# Mutating a nanobody against an IS110 family transposase

The target is an IS110 family transposase from Burkholderia cenocepacia.

Target sequence: MSQPVFVGIDVAKDSVEVCCSDTSTHAFENTEAEHAKLLRWLRRKTVTLVILEATGGYERACAVALAGAGLPVSVI

Starting nanobody, numbered sequentially along the chain like the target: EVQLQESGGGLVQAGGSLRLSCAASGSDYSFIFMGWYRQAPGKQREVVAVISSDGITTYVDSVKGRFTISRDNAKNTVYLQMNSLKPEDTAVYYCNVFYFGKGFKPEWGKGTLVTVSS

In silico complex, binder last:
Amino acid sequence: MSQPVFVGIDVAKDSVEVCCSDTSTHAFENTEAEHAKLLRWLRRKTVTLVILEATGGYERACAVALAGAGLPVSVI
Amino acid sequence: EVQLQESGGGLVQAGGSLRLSCAASGSDYSFIFMGWYRQAPGKQREVVAVISSDGITTYVDSVKGRFTISRDNAKNTVYLQMNSLKPEDTAVYYCNVFYFGKGFKPEWGKGTLVTVSS
């Protein structure tokens, strides 16, 4: 079984940078299709918490996609 | 560039306690996660505990109820209180930090050795 992880996500206008407490990282584009790929990637893990930094709205679509899929998302 | 220094390891009898510290220096970052990891001889490095900037914690099952992670945001320091130590906790313990933009520090420190004798 995979160990529980925290996930930090840095969302910019065109990019989504992801780091996990298991030390894995990945980058995605900031598009709906890429948010779906991010969600599939996160589904391989046991996610305890996802933290996104508020970036004036660029983070909203990503945050909604992950929260809508049932992940525990916090925007700070 | 961030520099991490682990300390507080040592030799302790089973059932004993140790407190590890890890100070982050070299720049004034706000870390979103700080965590402790360990590597026993012949095994892969594993996560032990992680703490968020808001104080939310997670632990590997084998240490739950025995170890407590905490952080001092003003000092950029993370601690691990290890109680009821067992021989299987013997490992080199490492810390790492996570921040927006760069993720985690890719180079591990030297770590601090914890040896638990039966």

All structures and binding effects described here are computed predictions, and none has been measured.

## CDR3 position 104 and CDR2 position 56

The first mutant is F104V, and the predicted verdict is neutral. In the starting design, F104 in the nanobody's CDR3 rests against the target's T23 and T25. The smaller valine sits somewhere else, against G8, D10 and C19 on the target's strands, while the binder's I56 loses touch with target L49. The old and new contacts seem to be worth about the same, and the starting design remains the running best.

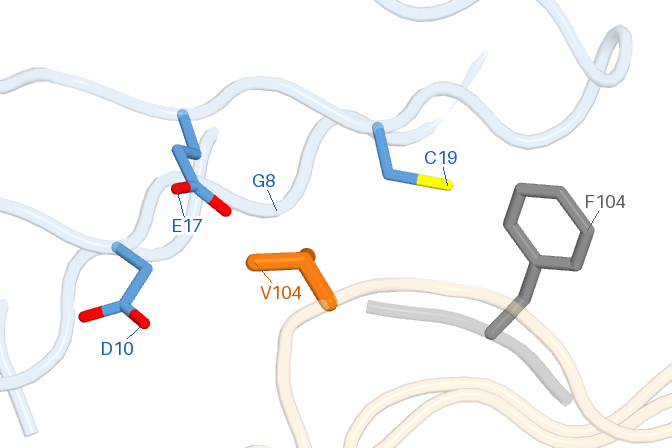
F104V near target G8, D10, E17 and C19, with the old binder laid onto the new pose, the old side chain in gray, the new one in orange and target residues in blue. Dashes in these pictures mark polar contacts in a single prediction; only those that persist from model to model count as bonds in the text.

Predicted binding after I56Q is about the same. The isoleucine in CDR2 lies against target L49, and glutamine keeps that contact while also reaching target F6. Glutamine has a polar tip, but the carbons leading up to it can still lie along a hydrophobic neighbor, which may be why the swap is tolerated. It is not carried forward.

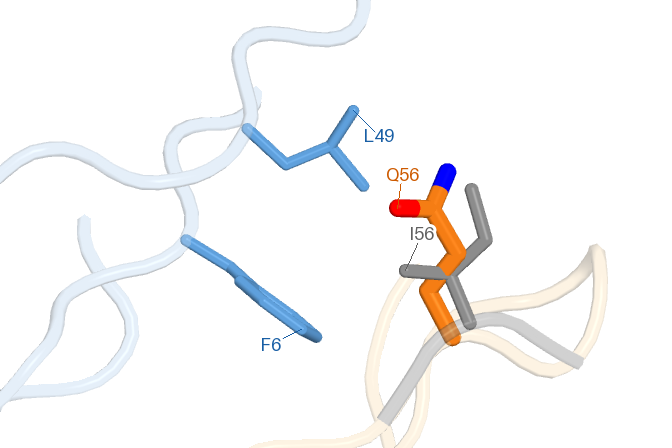
I56Q beside target F6 and L49.

Following F104I, the modelled complex shows improved binding. Like valine, isoleucine leaves the target's T23 and T25 for G8, D10 and C19, but it also reaches E17. Elsewhere, binder V47 lets go of target Q3, and binder I56 of target L49.

Valine and isoleucine both branch close to the backbone and differ by a single carbon. Since valine makes the same move without a gain, the extra reach is the likely advantage. Glycine has no side chain, so target G8 plausibly leaves a hollow that the longer residue fills better. F104I becomes the running best.

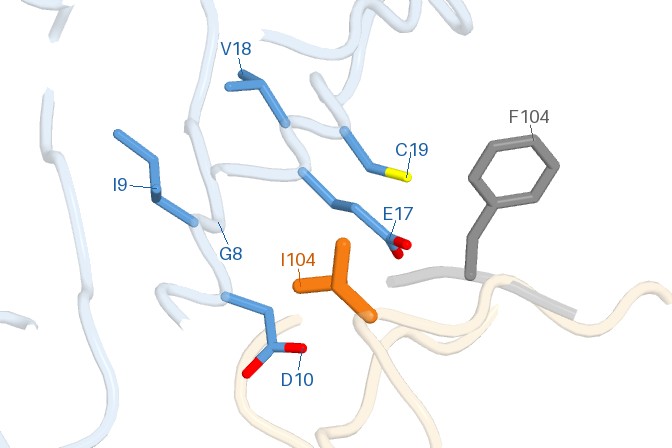
F104I among target G8, I9, D10, E17, V18 and C19, with the old binder laid onto the new pose.

## CDR1 and CDR2 around the target's F6

The S52F mutation severely compromises predicted affinity for the target. Binder S52 is a small CDR2 residue tucked against the ring of target F6. With phenylalanine in its place, the model cannot settle on a reliable binding arrangement, so there are no new contacts to read. A second ring may simply not fit here, though that is an inference.

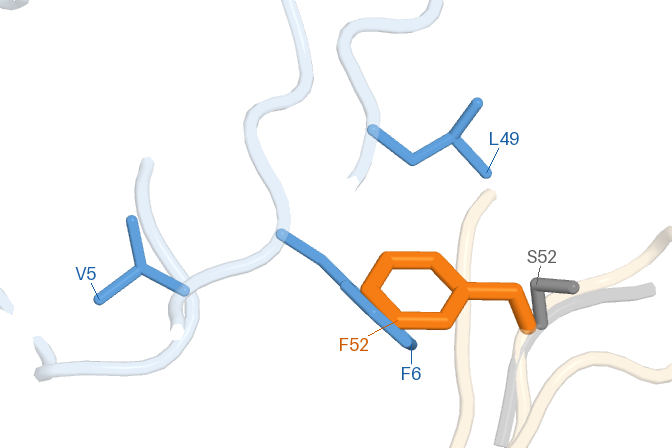
S52F with target V5, F6 and L49, the variant laid onto the earlier design's pose.

With Y59F, the nanobody is expected to bind the target much as before. The CDR2 tyrosine only grazes target Q3, and phenylalanine, the same ring without the hydroxyl, has no lasting contact with the target. Binder V50 also slips away from target S21. Position 59 appears peripheral, and the running best keeps its tyrosine.

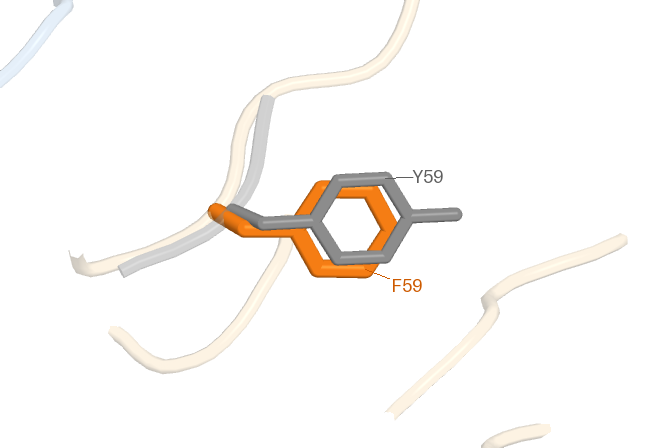
Y59F, with no target residue close enough to be drawn.

The computed interaction of the F33S variant loses a great deal of strength against the running best. In CDR1, F33 spreads its ring across target F6, V7 and I51, a hydrophobic patch on the strands. Serine is much smaller and polar, and the mutant has no dependable modelled placement on the target. Leaving that patch uncovered is the probable cause.

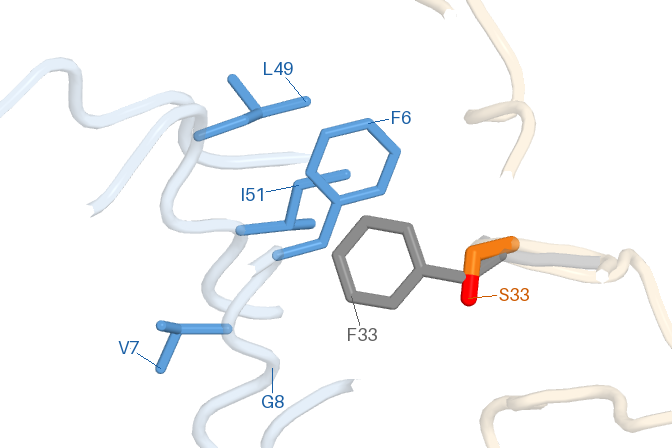
F33S with target F6, V7, G8, L49 and I51, the variant laid onto the earlier design's pose.

For S52L, the predicted verdict is a loss. Leucine keeps serine's contact with target F6 and adds target I51, but the whole nanobody shifts. Binder F33 comes off target V7 and I51 and meets S21 instead, and binder F98 loses target C20. New contacts from the binder's Y37 and V47, to target T23 and Q3 respectively, do not make up for it. Leucine seems to win its place on I51 at the expense of F33, a reminder to check a mutation's neighbors as well as the mutated residue.

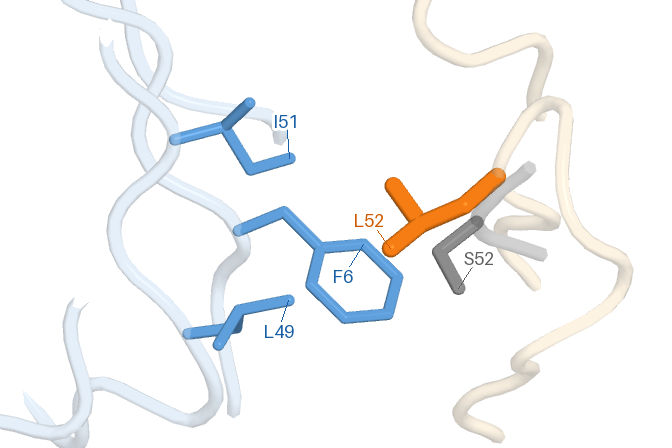
S52L beside target F6, L49 and I51.

Binding after F33V is predicted to be weaker. Valine still touches target F6 but falls short of V7 and I51, which phenylalanine covers. Binder P106 picks up target C19, without rescuing the design. The drop is less severe than with serine, suggesting that hydrophobic character helps at position 33 but needs enough size to span the patch.

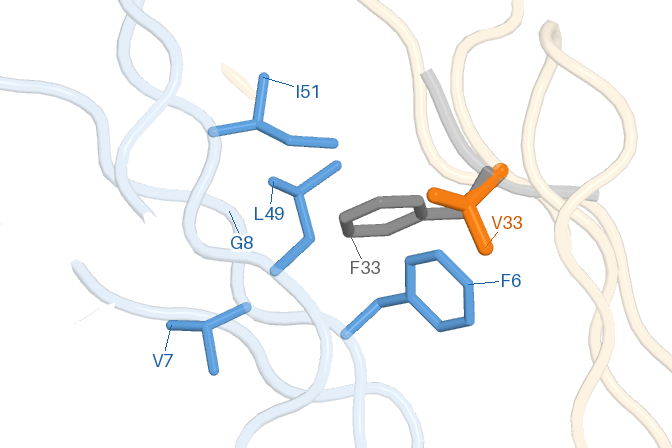
F33V with target F6, V7, G8, L49 and I51.

## The rings and side chains facing the target's I51

Following I32N, the complex shows badly impaired binding in the prediction. Binder I32, next to F33 in CDR1, leans on target I51. Asparagine is similar in size but offers a polar amide to that hydrophobic partner, and no trustworthy binding geometry emerges. The isoleucine may matter for the contact itself, for holding CDR1 in shape, or for both.

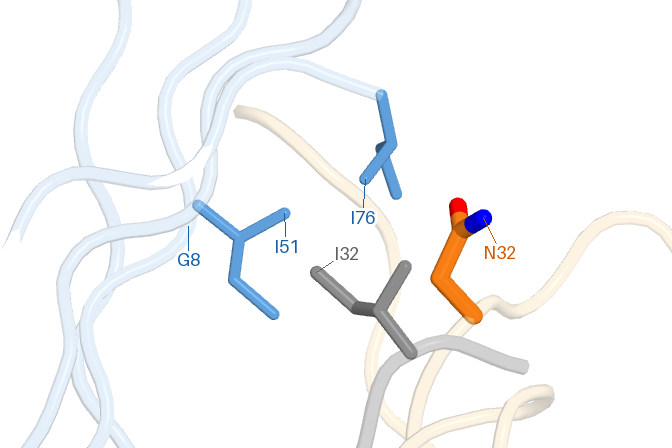
I32N with target G8, I51 and I76.

The F100H mutation sharply cuts modelled affinity for the target. In CDR3, F100 nestles among target I9, D10, I51, L52, E53 and I76. Histidine forms hydrogen bonds to the acidic D10 and E53 and still lies against E53, but it loses the hydrophobic I9, I51, L52 and I76. Farther off, binder I104 trades target E17 for I9, binder I56 regains target L49, and binder V50 loses target S21.

The new hydrogen bonds look attractive, but acidic side chains already bond well to water, so pairing them with the binder often gains little. Here the buried hydrophobic surface is apparently worth far more.

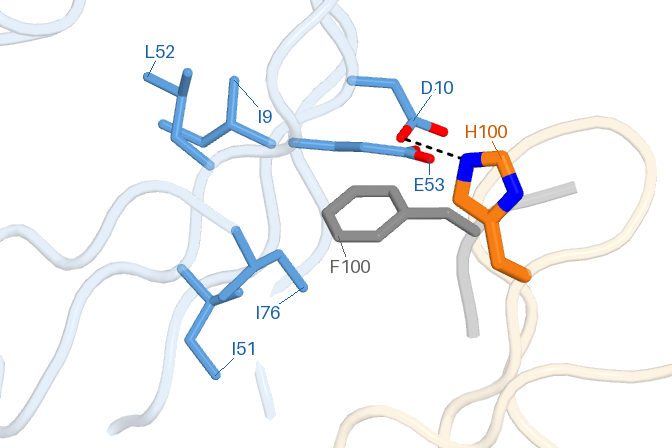
F100H among target I9, D10, I51, L52, E53 and I76.

With F33H, the nanobody is expected to bind the target far less readily. Histidine keeps a flat ring where phenylalanine covers target F6, V7 and I51, yet the model finds no convincing way to seat the mutant. A polar ring thus fares worse than the small, nonpolar valine. Taken together, the substitutions suggest that position 33 needs both bulk and hydrophobicity.

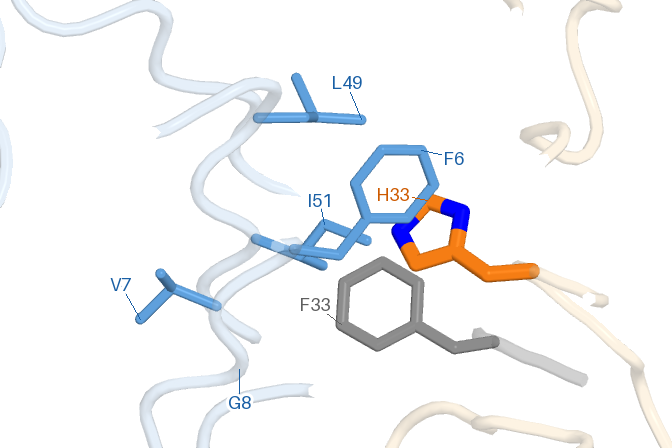
F33H with target F6, V7, G8, L49 and I51, the variant laid onto the earlier design's pose.

The interaction made by the S52A variant loses predicted strength against the running best. Alanine touches target F6 just as serine does, and binder V47 regains target Q3, so the contacts do not explain the loss. Crowding could account for leucine and phenylalanine, but not for alanine. All three remove serine's hydroxyl, which might help shape CDR2, although it makes no modelled hydrogen bond to the target. S52 stays.

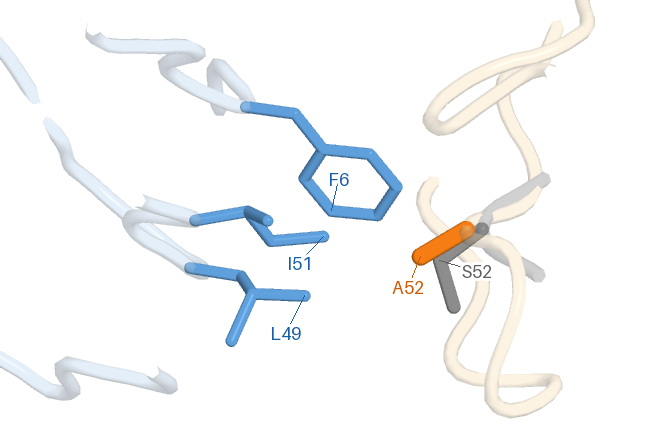
S52A beside target F6, L49 and I51.

## The CDR3 loop and the CDR2 flank

G103P comes out neutral in the prediction. The CDR3 glycine only brushes target D10 and E17, whereas proline, which restricts the backbone, settles against target C19. Binder F33 gains target S21 but loses I51, and binder Y37 gains target T23. Binder F98 and I104 lose target C20 and G8, respectively. The reshuffling appears to cancel out, and the glycine is kept.

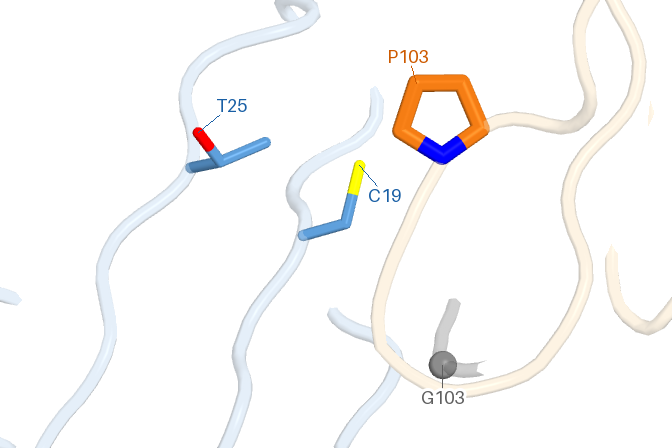
G103P with target C19 and T25, the old binder laid onto the new pose.

Computed binding after T58I is much stronger. The CDR2 threonine already lies against target P4, F6 and T48. Isoleucine keeps these and adds target V5, while binder V50 loses target S21.

Both side chains branch near the backbone, but isoleucine replaces the hydroxyl with a longer hydrocarbon arm. That probably suits the largely nonpolar run of target P4, V5 and F6, burying more surface without the cost of pulling a hydroxyl out of water. T58I joins F104I in the running best.

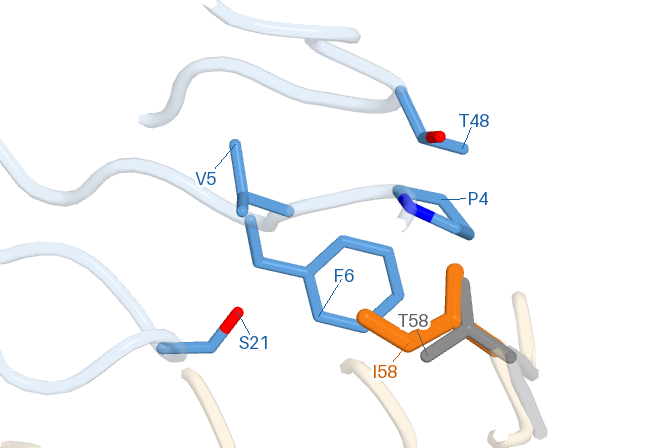
T58I with target P4, V5, F6, S21 and T48.

Following K102G, the modelled complex shows essentially unchanged binding. Neither the CDR3 lysine nor the glycine holds a consistent contact with the target. Elsewhere, binder V47 touches target Q3, and the backbone of binder Y59 forms a hydrogen bond to it, with no evident benefit. The lysine's charge seems to contribute little, and the mutation is not adopted.

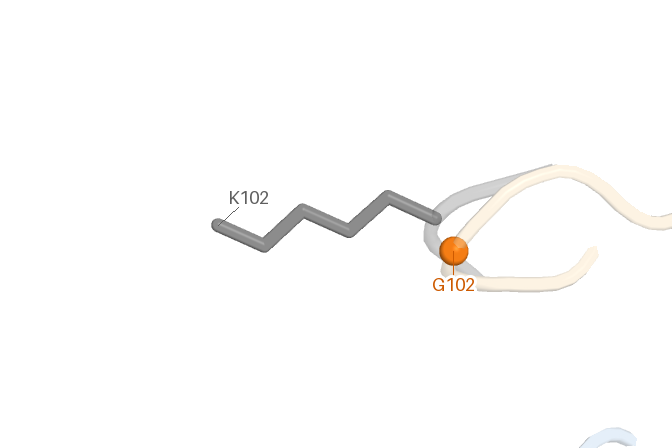
K102G, with no target residue close enough to be drawn.

The T57I mutation leaves predicted affinity for the target about where it was. Threonine and isoleucine alike only skim target F6 from this CDR2 position. Binder V47 and the Y59 backbone again engage target Q3, while binder I58 loses target T48. The same substitution that pays off at position 58 does little next door, probably because this side chain has so little target surface within reach. The running best keeps T57.

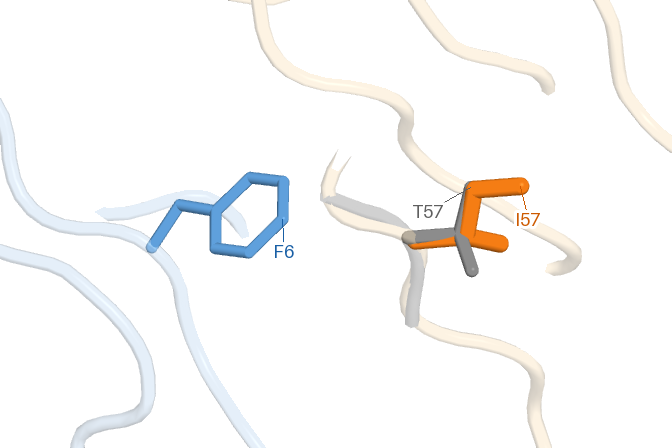
T57I beside target F6.

## What this target wants from a binder

The best design overall carries T58I+F104I. It is predicted to bind far better than the starting nanobody, and its interface is modelled with confidence.

Final sequence: EVQLQESGGGLVQAGGSLRLSCAASGSDYSFIFMGWYRQAPGKQREVVAVISSDGITIYVDSVKGRFTISRDNAKNTVYLQMNSLKPEDTAVYYCNVFYFGKGIKPEWGKGTLVTVSS

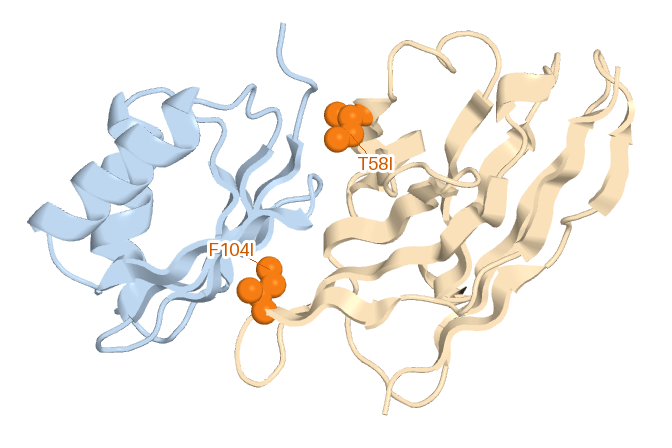
The whole final complex, with the target in pale blue, the binder in pale orange and the side chains that differ from the start as orange spheres.

The predictions favor hydrophobic side chains fitted closely to the target's strands. The binder's F33 and F100 appear to be the anchors, each needing a large nonpolar ring: F33 over target F6, V7 and I51, and F100 in the site lined by target I9, I51, L52 and I76. Binder I32 supports them with a nonpolar side chain against target I51.

On either side, the predictions favor isoleucine, at binder position 58 against the target's P4 to F6 stretch and at position 104 across target G8, D10, E17 and C19. At binder position 52, serine does better than every replacement tried, larger or smaller. Binder positions 56, 57, 59, 102 and 103 each tolerate the one change tested without a predicted gain.

The changes to avoid, by these predictions, are polar residues at binder positions 32, 33 and 100, a smaller side chain at 33, and bulk at 52. Hydrogen bonds to the target's D10 and E53 are a poor trade when they cost the hydrophobic contacts beside them.